The binder covers a patch of an actinomycete glutathione S-transferase where a helix, the edge of a sheet and a short helical turn lie together, mixing hydrophobic side chains with charged ones. The complexes described here are models, and every binding outcome is a prediction drawn from them.

The target sequence: MPAPLIWHITELSAWEAAVRAGSYTRATRGRALSEVGYIHACWPEQVSMVAKRVYPDRPADLVILEIDVARVEAAGVAVDIEADDDGAGRGYPHIKGPLPVTAVLRLRRTKWIGREFVVVA

The starting design, a 65-residue minibinder: MEEEFKNLIESAAMLSPEAGMKLLKLKVPYIIKSEEDEKLFLRLLKKESKKAEKEFKKFIKELKK

Structure prediction before any mutation:
């Protein structure tokens, strides 16, 4: 069975730079893959909580990278699931190397409605 | 399939023209497998281009108020 899709919130400008380079190497807001050792991802149902935690200033330019785990692994990059604080829930996916642009199936548009992070498309 | 093509075109349209074209060049070999795929993709791409032109014309008309 194909692996489920995982999501990564980023700034549109960061994705644009990754397209030019051919791979995405930001771990999370303000931190490079080389600093952290992996790229933070989440399951779709976790995205609102992650957005509020990482982007509390609610910037307007956020997009979601919708990532095919199988394509990431085919490129030689492991995806590990790390337990959250309590060990409850599905944990959080960690992409253990550069994310190939071709592993991103699509972008999803987002917006903030008040304090709520909304996936538009 | 048509949905995958639409998703790629929409994602590319969110970027600058240069970056959008680079994204298309990177992804097209993975999704276009036949002459039929090629024809469908080009038709959808042309439709998106016409939509963008219409939106720009509408915007310019608003600026002239």
């Amino acid at each position: 069975m194909p692996a489920p899709l995982i999501w990564h919130i980023t700034e549109l400008s960061a994705w644009e730079a990754a397209v030019r380079a051919g791979s995405y190497t930001r771990a999370t807001r303000g931190r490079a893959l080389s600093e952290v050792g992996y790229i933070h991802a989440c399951w779709p149902e976790q995205v609102s909580m992650v957005a509020k935690r990482v982007y509390p200033d609610r910037p307007a330019d956020l997009v979601i990278l919708e990532i095919d785990v199988a394509r990431v692994e085919a490129a030689g990059v492991a995806v590990d699931i790390e337990a959250d604080d309590d060990g409850a829930g599905r944990g959080y996916p960690h992409i253990k190397g550069p994310l190939p642009v071709t592993a991103v199936l699509r972008l999803r548009r987002t917006k903030w409605i008040g304090r709520e992070f909304v996936v538009v498309a | 399939m048509e949905e995958e093509f639409k998703n790629l075109i929409e994602s590319a349209a969110m970027l600058s023209p240069e970056a959008g074209m680079k994204l298309l060049k990177l992804k097209v070999p993975y999704i276009i497998k036949s002459e039929e795929d090629e024809k469908l993709f080009l038709r959808l791409l042309k439709k998106e281009s016409k939509k963008a032109e219409k939106e720009f014309k509408k915007f310019i008309k608003e600026l002239k108020k």

The binder's first helix lies against target R106, L107 and R109. The following loop and the start of its second helix meet target E16, V19 and R20, and the rest of that helix reaches target R71, V101 and T102.

## Round 1: the fourth helix

What does I60L do, when binder I60 has no steady contact with the target? It is predicted to be harmless. Leucine makes no lasting contact either, and the starting design remains the current lead.

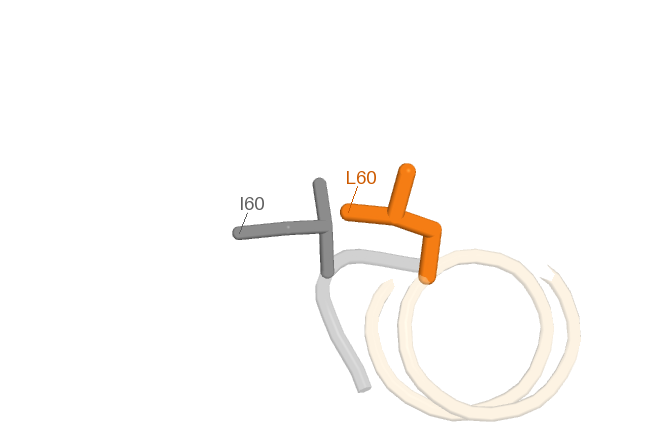
I60L, with no target residue near enough to draw, in the close-up colours of gray for the old side chain, orange for the new and blue for the target. In every panel, a dashed line is a polar contact in that particular model; a bond that most other predictions lack is treated as absent in the text.

## Round 2: a lysine near an arginine

Binder K27 hydrogen-bonds to the backbone of target V104 and sits near target R71. How does K27N fare? The substitution is computed to be strongly favorable, and it gives a new lead.

N27 only grazes target R71 and T102. Binder S16 also loses its backbone hydrogen bond to target E16, and binder L26 leaves target V101. Relief from having two positive charges close together may outweigh these losses.

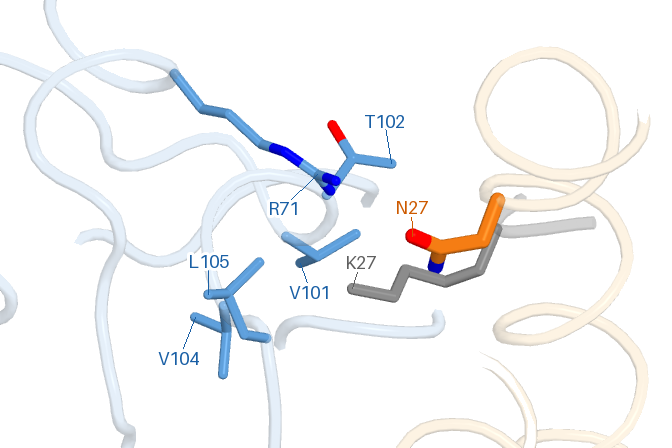
K27N with target R71, V101, T102, V104 and L105.

## Round 3: serine at 27

With binder N27 just brushing target R71 and T102, what follows from N27S? It is predicted to be harmful, so asparagine stays. Serine keeps only a faint touch on target T102. It is uncharged too, which suggests that shedding the positive charge is only part of asparagine's advantage.

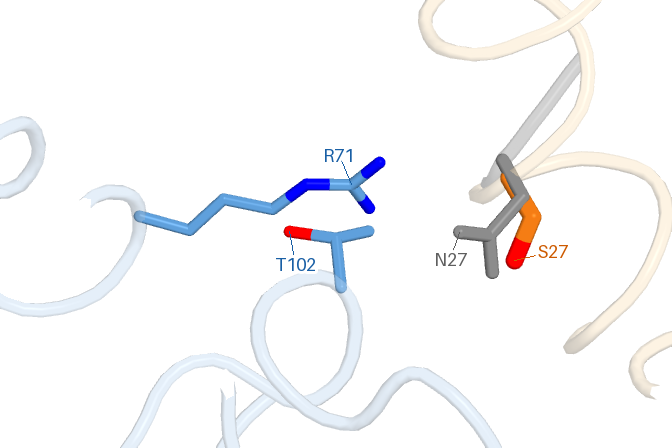
N27S beside target R71 and T102.

## Round 4: two aromatic rings

Binder S11 hydrogen-bonds to the backbone of target L107, and binder L23 rests on target V19. What happens with S11W and L23Y together? The pair is predicted to be very harmful and is dropped. The model cannot place this binder reliably. Crowding by either larger side chain is plausible, but their effects cannot be separated.

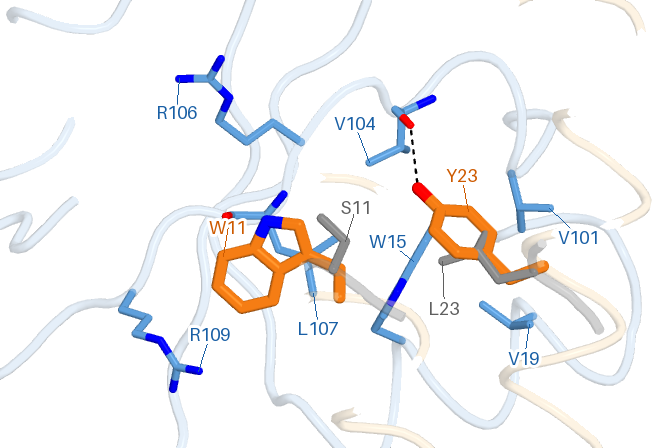
S11W and L23Y with target W15, V19, V101, R106 and L107.

## Round 5: around target R20

Binder S16 hydrogen-bonds to target E16 and R20, while binder K22 lies against target V19 and R20 and bonds to the latter's backbone. How do S16R and K22Y compare? Together they are computed to be strongly unfavorable, leaving the current lead in place.

R16 forms a salt bridge with target E16 but brings positive charge close to target R20. Y22 keeps only the packing on that arginine, and binder A19 loses its own. Repulsion, the missing hydrogen bonds or both could be responsible.

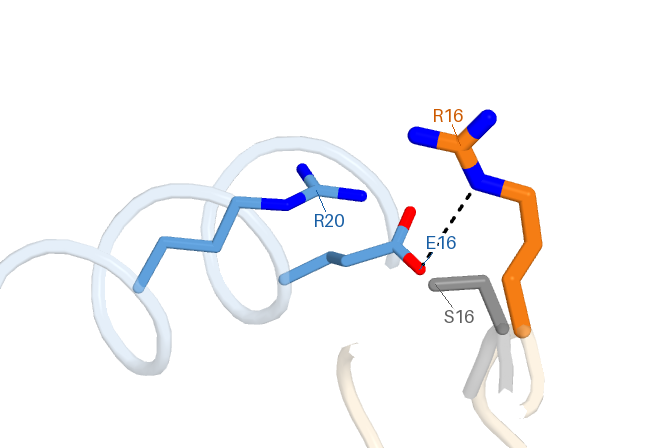
S16R beside target E16 and R20.

## Round 6: alanine at 28

Binder V28 makes no lasting target contact, so does V28A matter? It is predicted to be harmless and is not kept here. A28 also stays clear of the target, and although binder L26 regains target V101, no benefit shows.

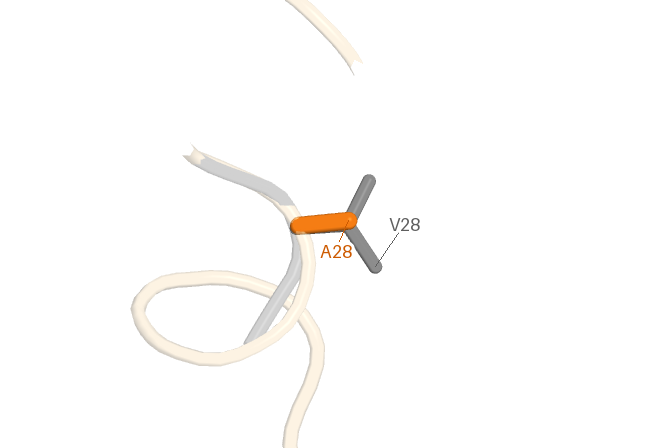
V28A, with no target residue close enough to draw.

## Round 7: the methionine

Binder M14 packs against target L107 and R109. What is the effect of M14S? This is computed to be unfavorable, and methionine is retained. Serine scarcely reaches target L12 and L107, probably because it is too short and polar to cover the same surface.

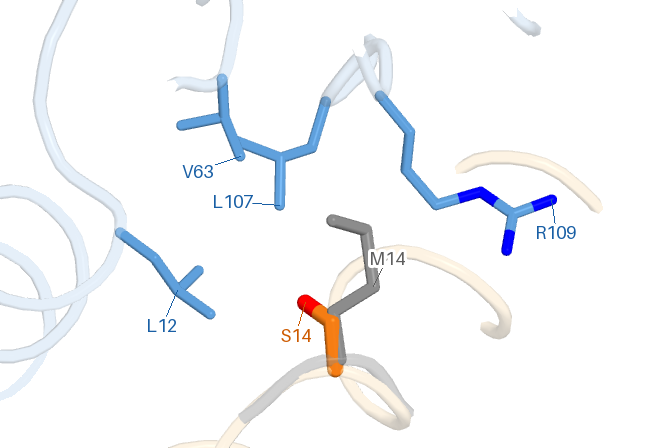
M14S among target L12, V63, L107 and R109.

## Round 8: from helix into loop

Next to binder M14, which lies on target L107 and R109, binder L15 covers target E16 and V19. What comes of M14Y with L15N? The combination is predicted to be very harmful and is set aside.

Y14 packs on target L12, V63 and R109 but leaves L107. N15 hydrogen-bonds to target W15 and still meets E16, but gives up V19. Nearby contacts shift too. Lost hydrophobic packing on target L107 or V19 may be the cost, though neither substitution is tested alone.

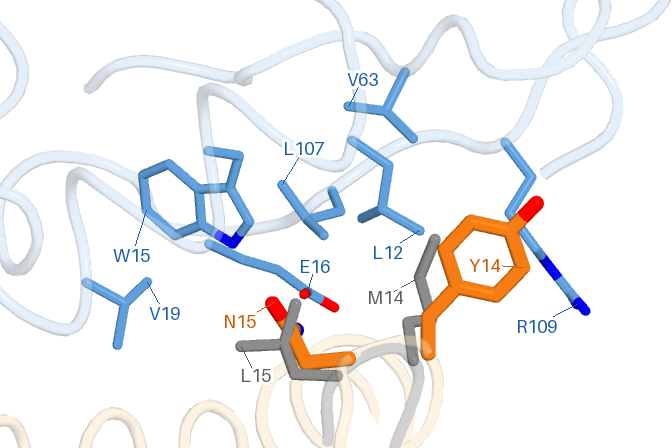
M14Y and L15N with target L12, W15, E16, V19, V63, L107 and R109.

## Round 9: along the second helix

Binder N27 lightly touches target R71 and T102, and binder Y30 rests on that same threonine. How do N27Y and Y30T do? They are computed to be strongly unfavorable, so the current lead stands.

Y27 packs on target T102 and hydrogen-bonds to the backbones of target T102 and V104, while T30 has no steady contact. Binder A19 and K22 both lose contacts with target R20. The new ring may shift the helix, or the old one may be missed.

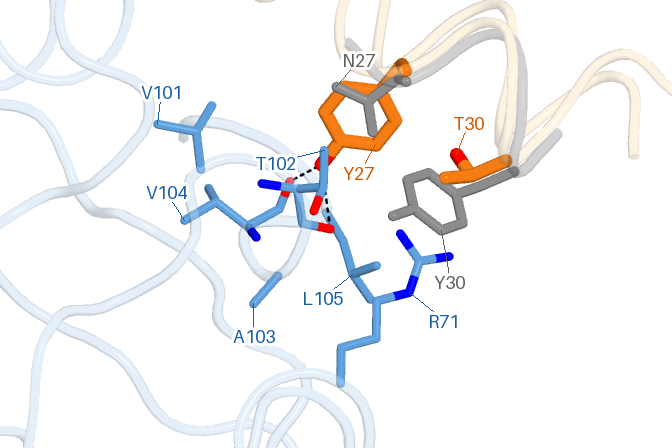
N27Y and Y30T near target R71, V101, T102 and V104.

## Round 10: two glutamines

Binder L8 grazes target L105, and binder A19 sits against target E16 and R20. What do L8Q and A19Q bring? The pair is predicted to be harmless, without improving on the current lead.

Q8 hydrogen-bonds to the backbone of target L105, and Q19 to that of target R20, while binder S16 loses its bond to R20. Exposed polar groups already bond to water, which may be why new hydrogen bonds yield no net gain.

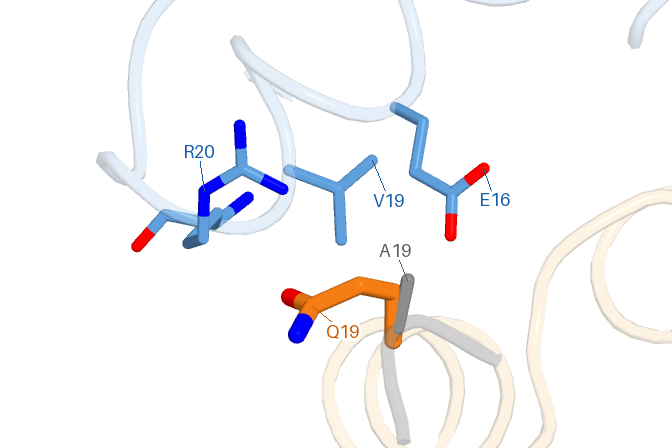
A19Q with target E16, V19 and R20.

## Round 11: aspartate at 7

Binder N7 lies against target R106. What changes with N7D? The substitution is computed to be neutral and is not adopted. D7 keeps the packing and adds a salt bridge to target R106, an attraction perhaps offset by the cost of displacing water from both charges.

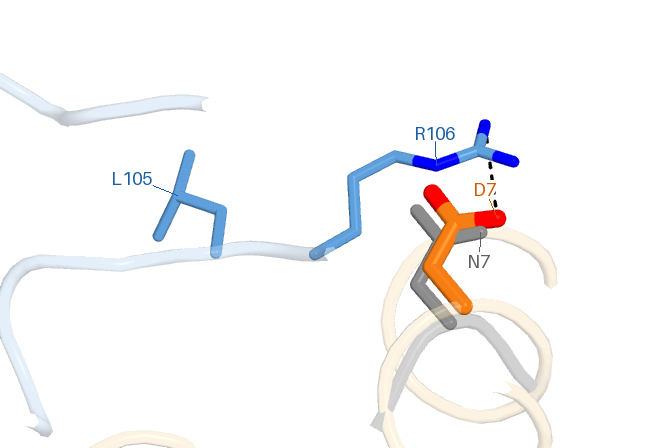
N7D beside target L105 and R106.

## Round 12: aspartate at 27

What about N27D, given binder N27's light contact with target R71 and T102? It is predicted to be harmful, and asparagine stays again. D27 packs on target T102 and binder L26 returns to target V101, but no salt bridge to target R71 appears. The contacts do not explain why asparagine beats both aspartate and serine.

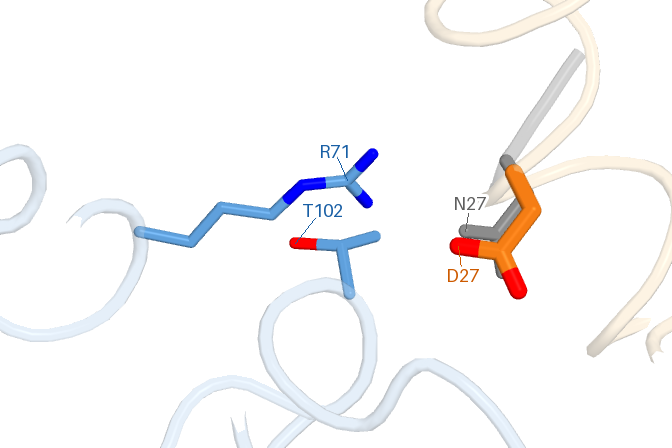
N27D beside target R71 and T102.

## Round 13: tyrosine at 53

Binder E53, in the fourth helix, has no steady target contact. What does E53Y do? It is computed to be strongly favorable, and this design becomes the current lead.

Y53 makes no steady contact either, though binder S16 recovers its backbone hydrogen bond to target E16. That bond also returns in variants that fare badly, so it hardly explains the gain. An effect on the binder's own fold is possible.

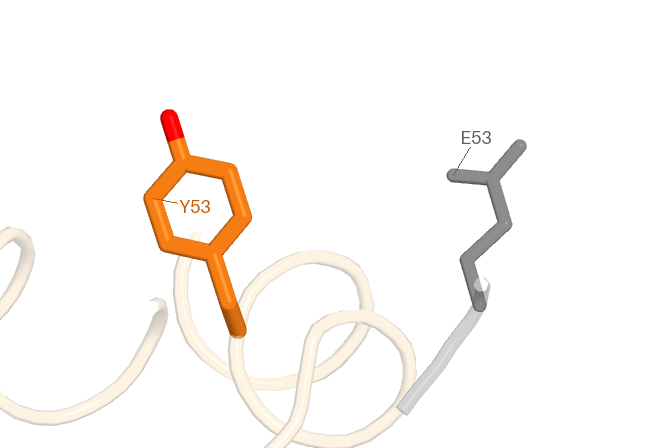
E53Y, with the old binder laid onto the new pose and no target residue near enough to draw.

## Round 14: aspartate at 49

How does S49D fare, at a binder loop position with no lasting target contact? The prediction is that it is harmless. D49 likewise stays off the target, and the current lead keeps serine.

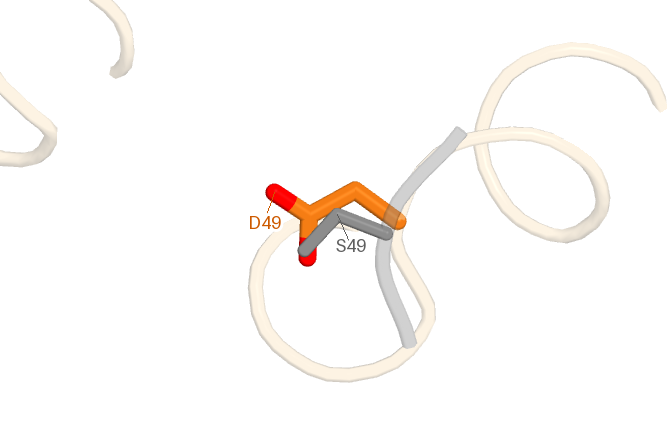
S49D, with no target residue within drawing range.

## Round 15: positions 8 and 28

Binder L8 skims target L105, while binder V28 makes no steady contact. What results from L8F with V28A? The pair is predicted to be helpful, and both substitutions are carried forward.

F8 still only skims target L105, and A28 stays away. Elsewhere, binder S11 gains packing on target R106 and binder L23 on target W15, as binder K22 leaves target V19. The helices may be settling differently. V28A alone was neutral on an earlier lead, which hints at F8, but the two may act together.

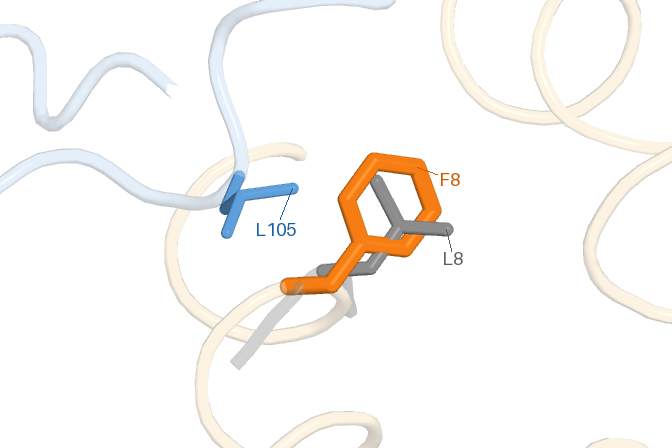
L8F beside target L105.

## Round 16: glutamine at 16

Binder S16 hydrogen-bonds to target E16 and R20, with a backbone bond to E16 as well. What is the result of S16Q? It is computed to be neutral, so serine remains. Q16 keeps the backbone bond and packs on target E16, suggesting that serine's side-chain bonds are replaceable.

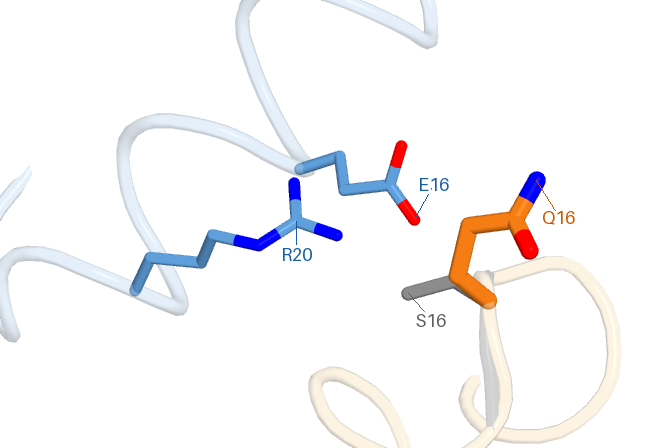
S16Q with target E16 and R20.

## Round 17: lysine at 15

Binder L15 now nestles against target W15, E16 and V19. How does L15K turn out? It is predicted to be very harmful and is discarded. No reliable pose emerges. Despite the nearby glutamate, lysine probably suits this largely hydrophobic spot poorly, consistent with the result for the pair containing L15N.

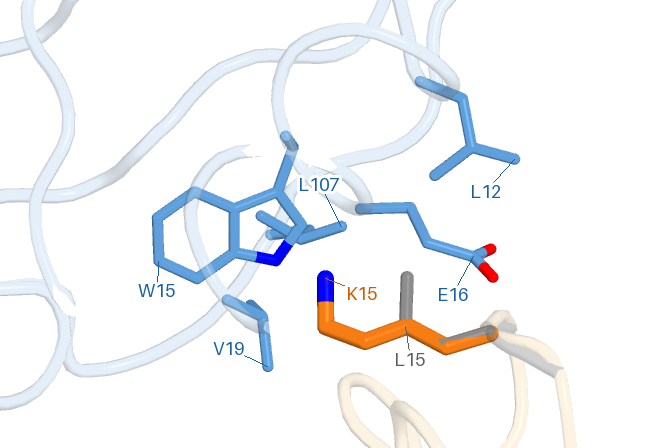
L15K, laid onto the earlier design's pose, with target L12, W15, E16, V19 and L107.

## What this target wants

The best design comes from round 15 and carries L8F, K27N, V28A and E53Y. Its interface is modelled with confidence, and it is predicted to be far better than the start.

Its sequence: MEEEFKNFIESAAMLSPEAGMKLLKLNAPYIIKSEEDEKLFLRLLKKESKKAYKEFKKFIKELKK

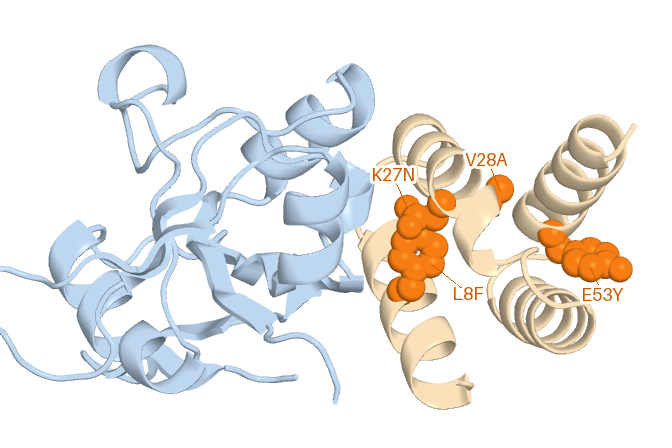
The final complex, with the target pale blue, the binder pale orange and side chains that differ from the start as orange spheres.

The predictions favor hydrophobic side chains at the heart of the interface: binder M14 on target L12, L107 and R109, and binder L15 on target W15, E16 and V19. Binder L23 extends this cover over target W15, V19 and V101, and a small binder S11 bonds to the backbone of target L107, although these two are only ever changed together.

Around that core, binder S16, E18, A19 and K22 engage target R20, and binder Y30 ends up against target R71. Binder position 16 accepts serine or glutamine, and position 7 asparagine or aspartate. At binder position 27, by target T102, asparagine is favored over lysine, serine and aspartate. Binder Y53 and the F8 and A28 pair are favored too, apparently indirectly.

The predictions argue against serine at binder position 14, lysine at 15 and, less certainly, positive charge at 16 or bulky rings at both 11 and 23. An added hydrogen bond or salt bridge is no assurance of better predicted binding on this surface.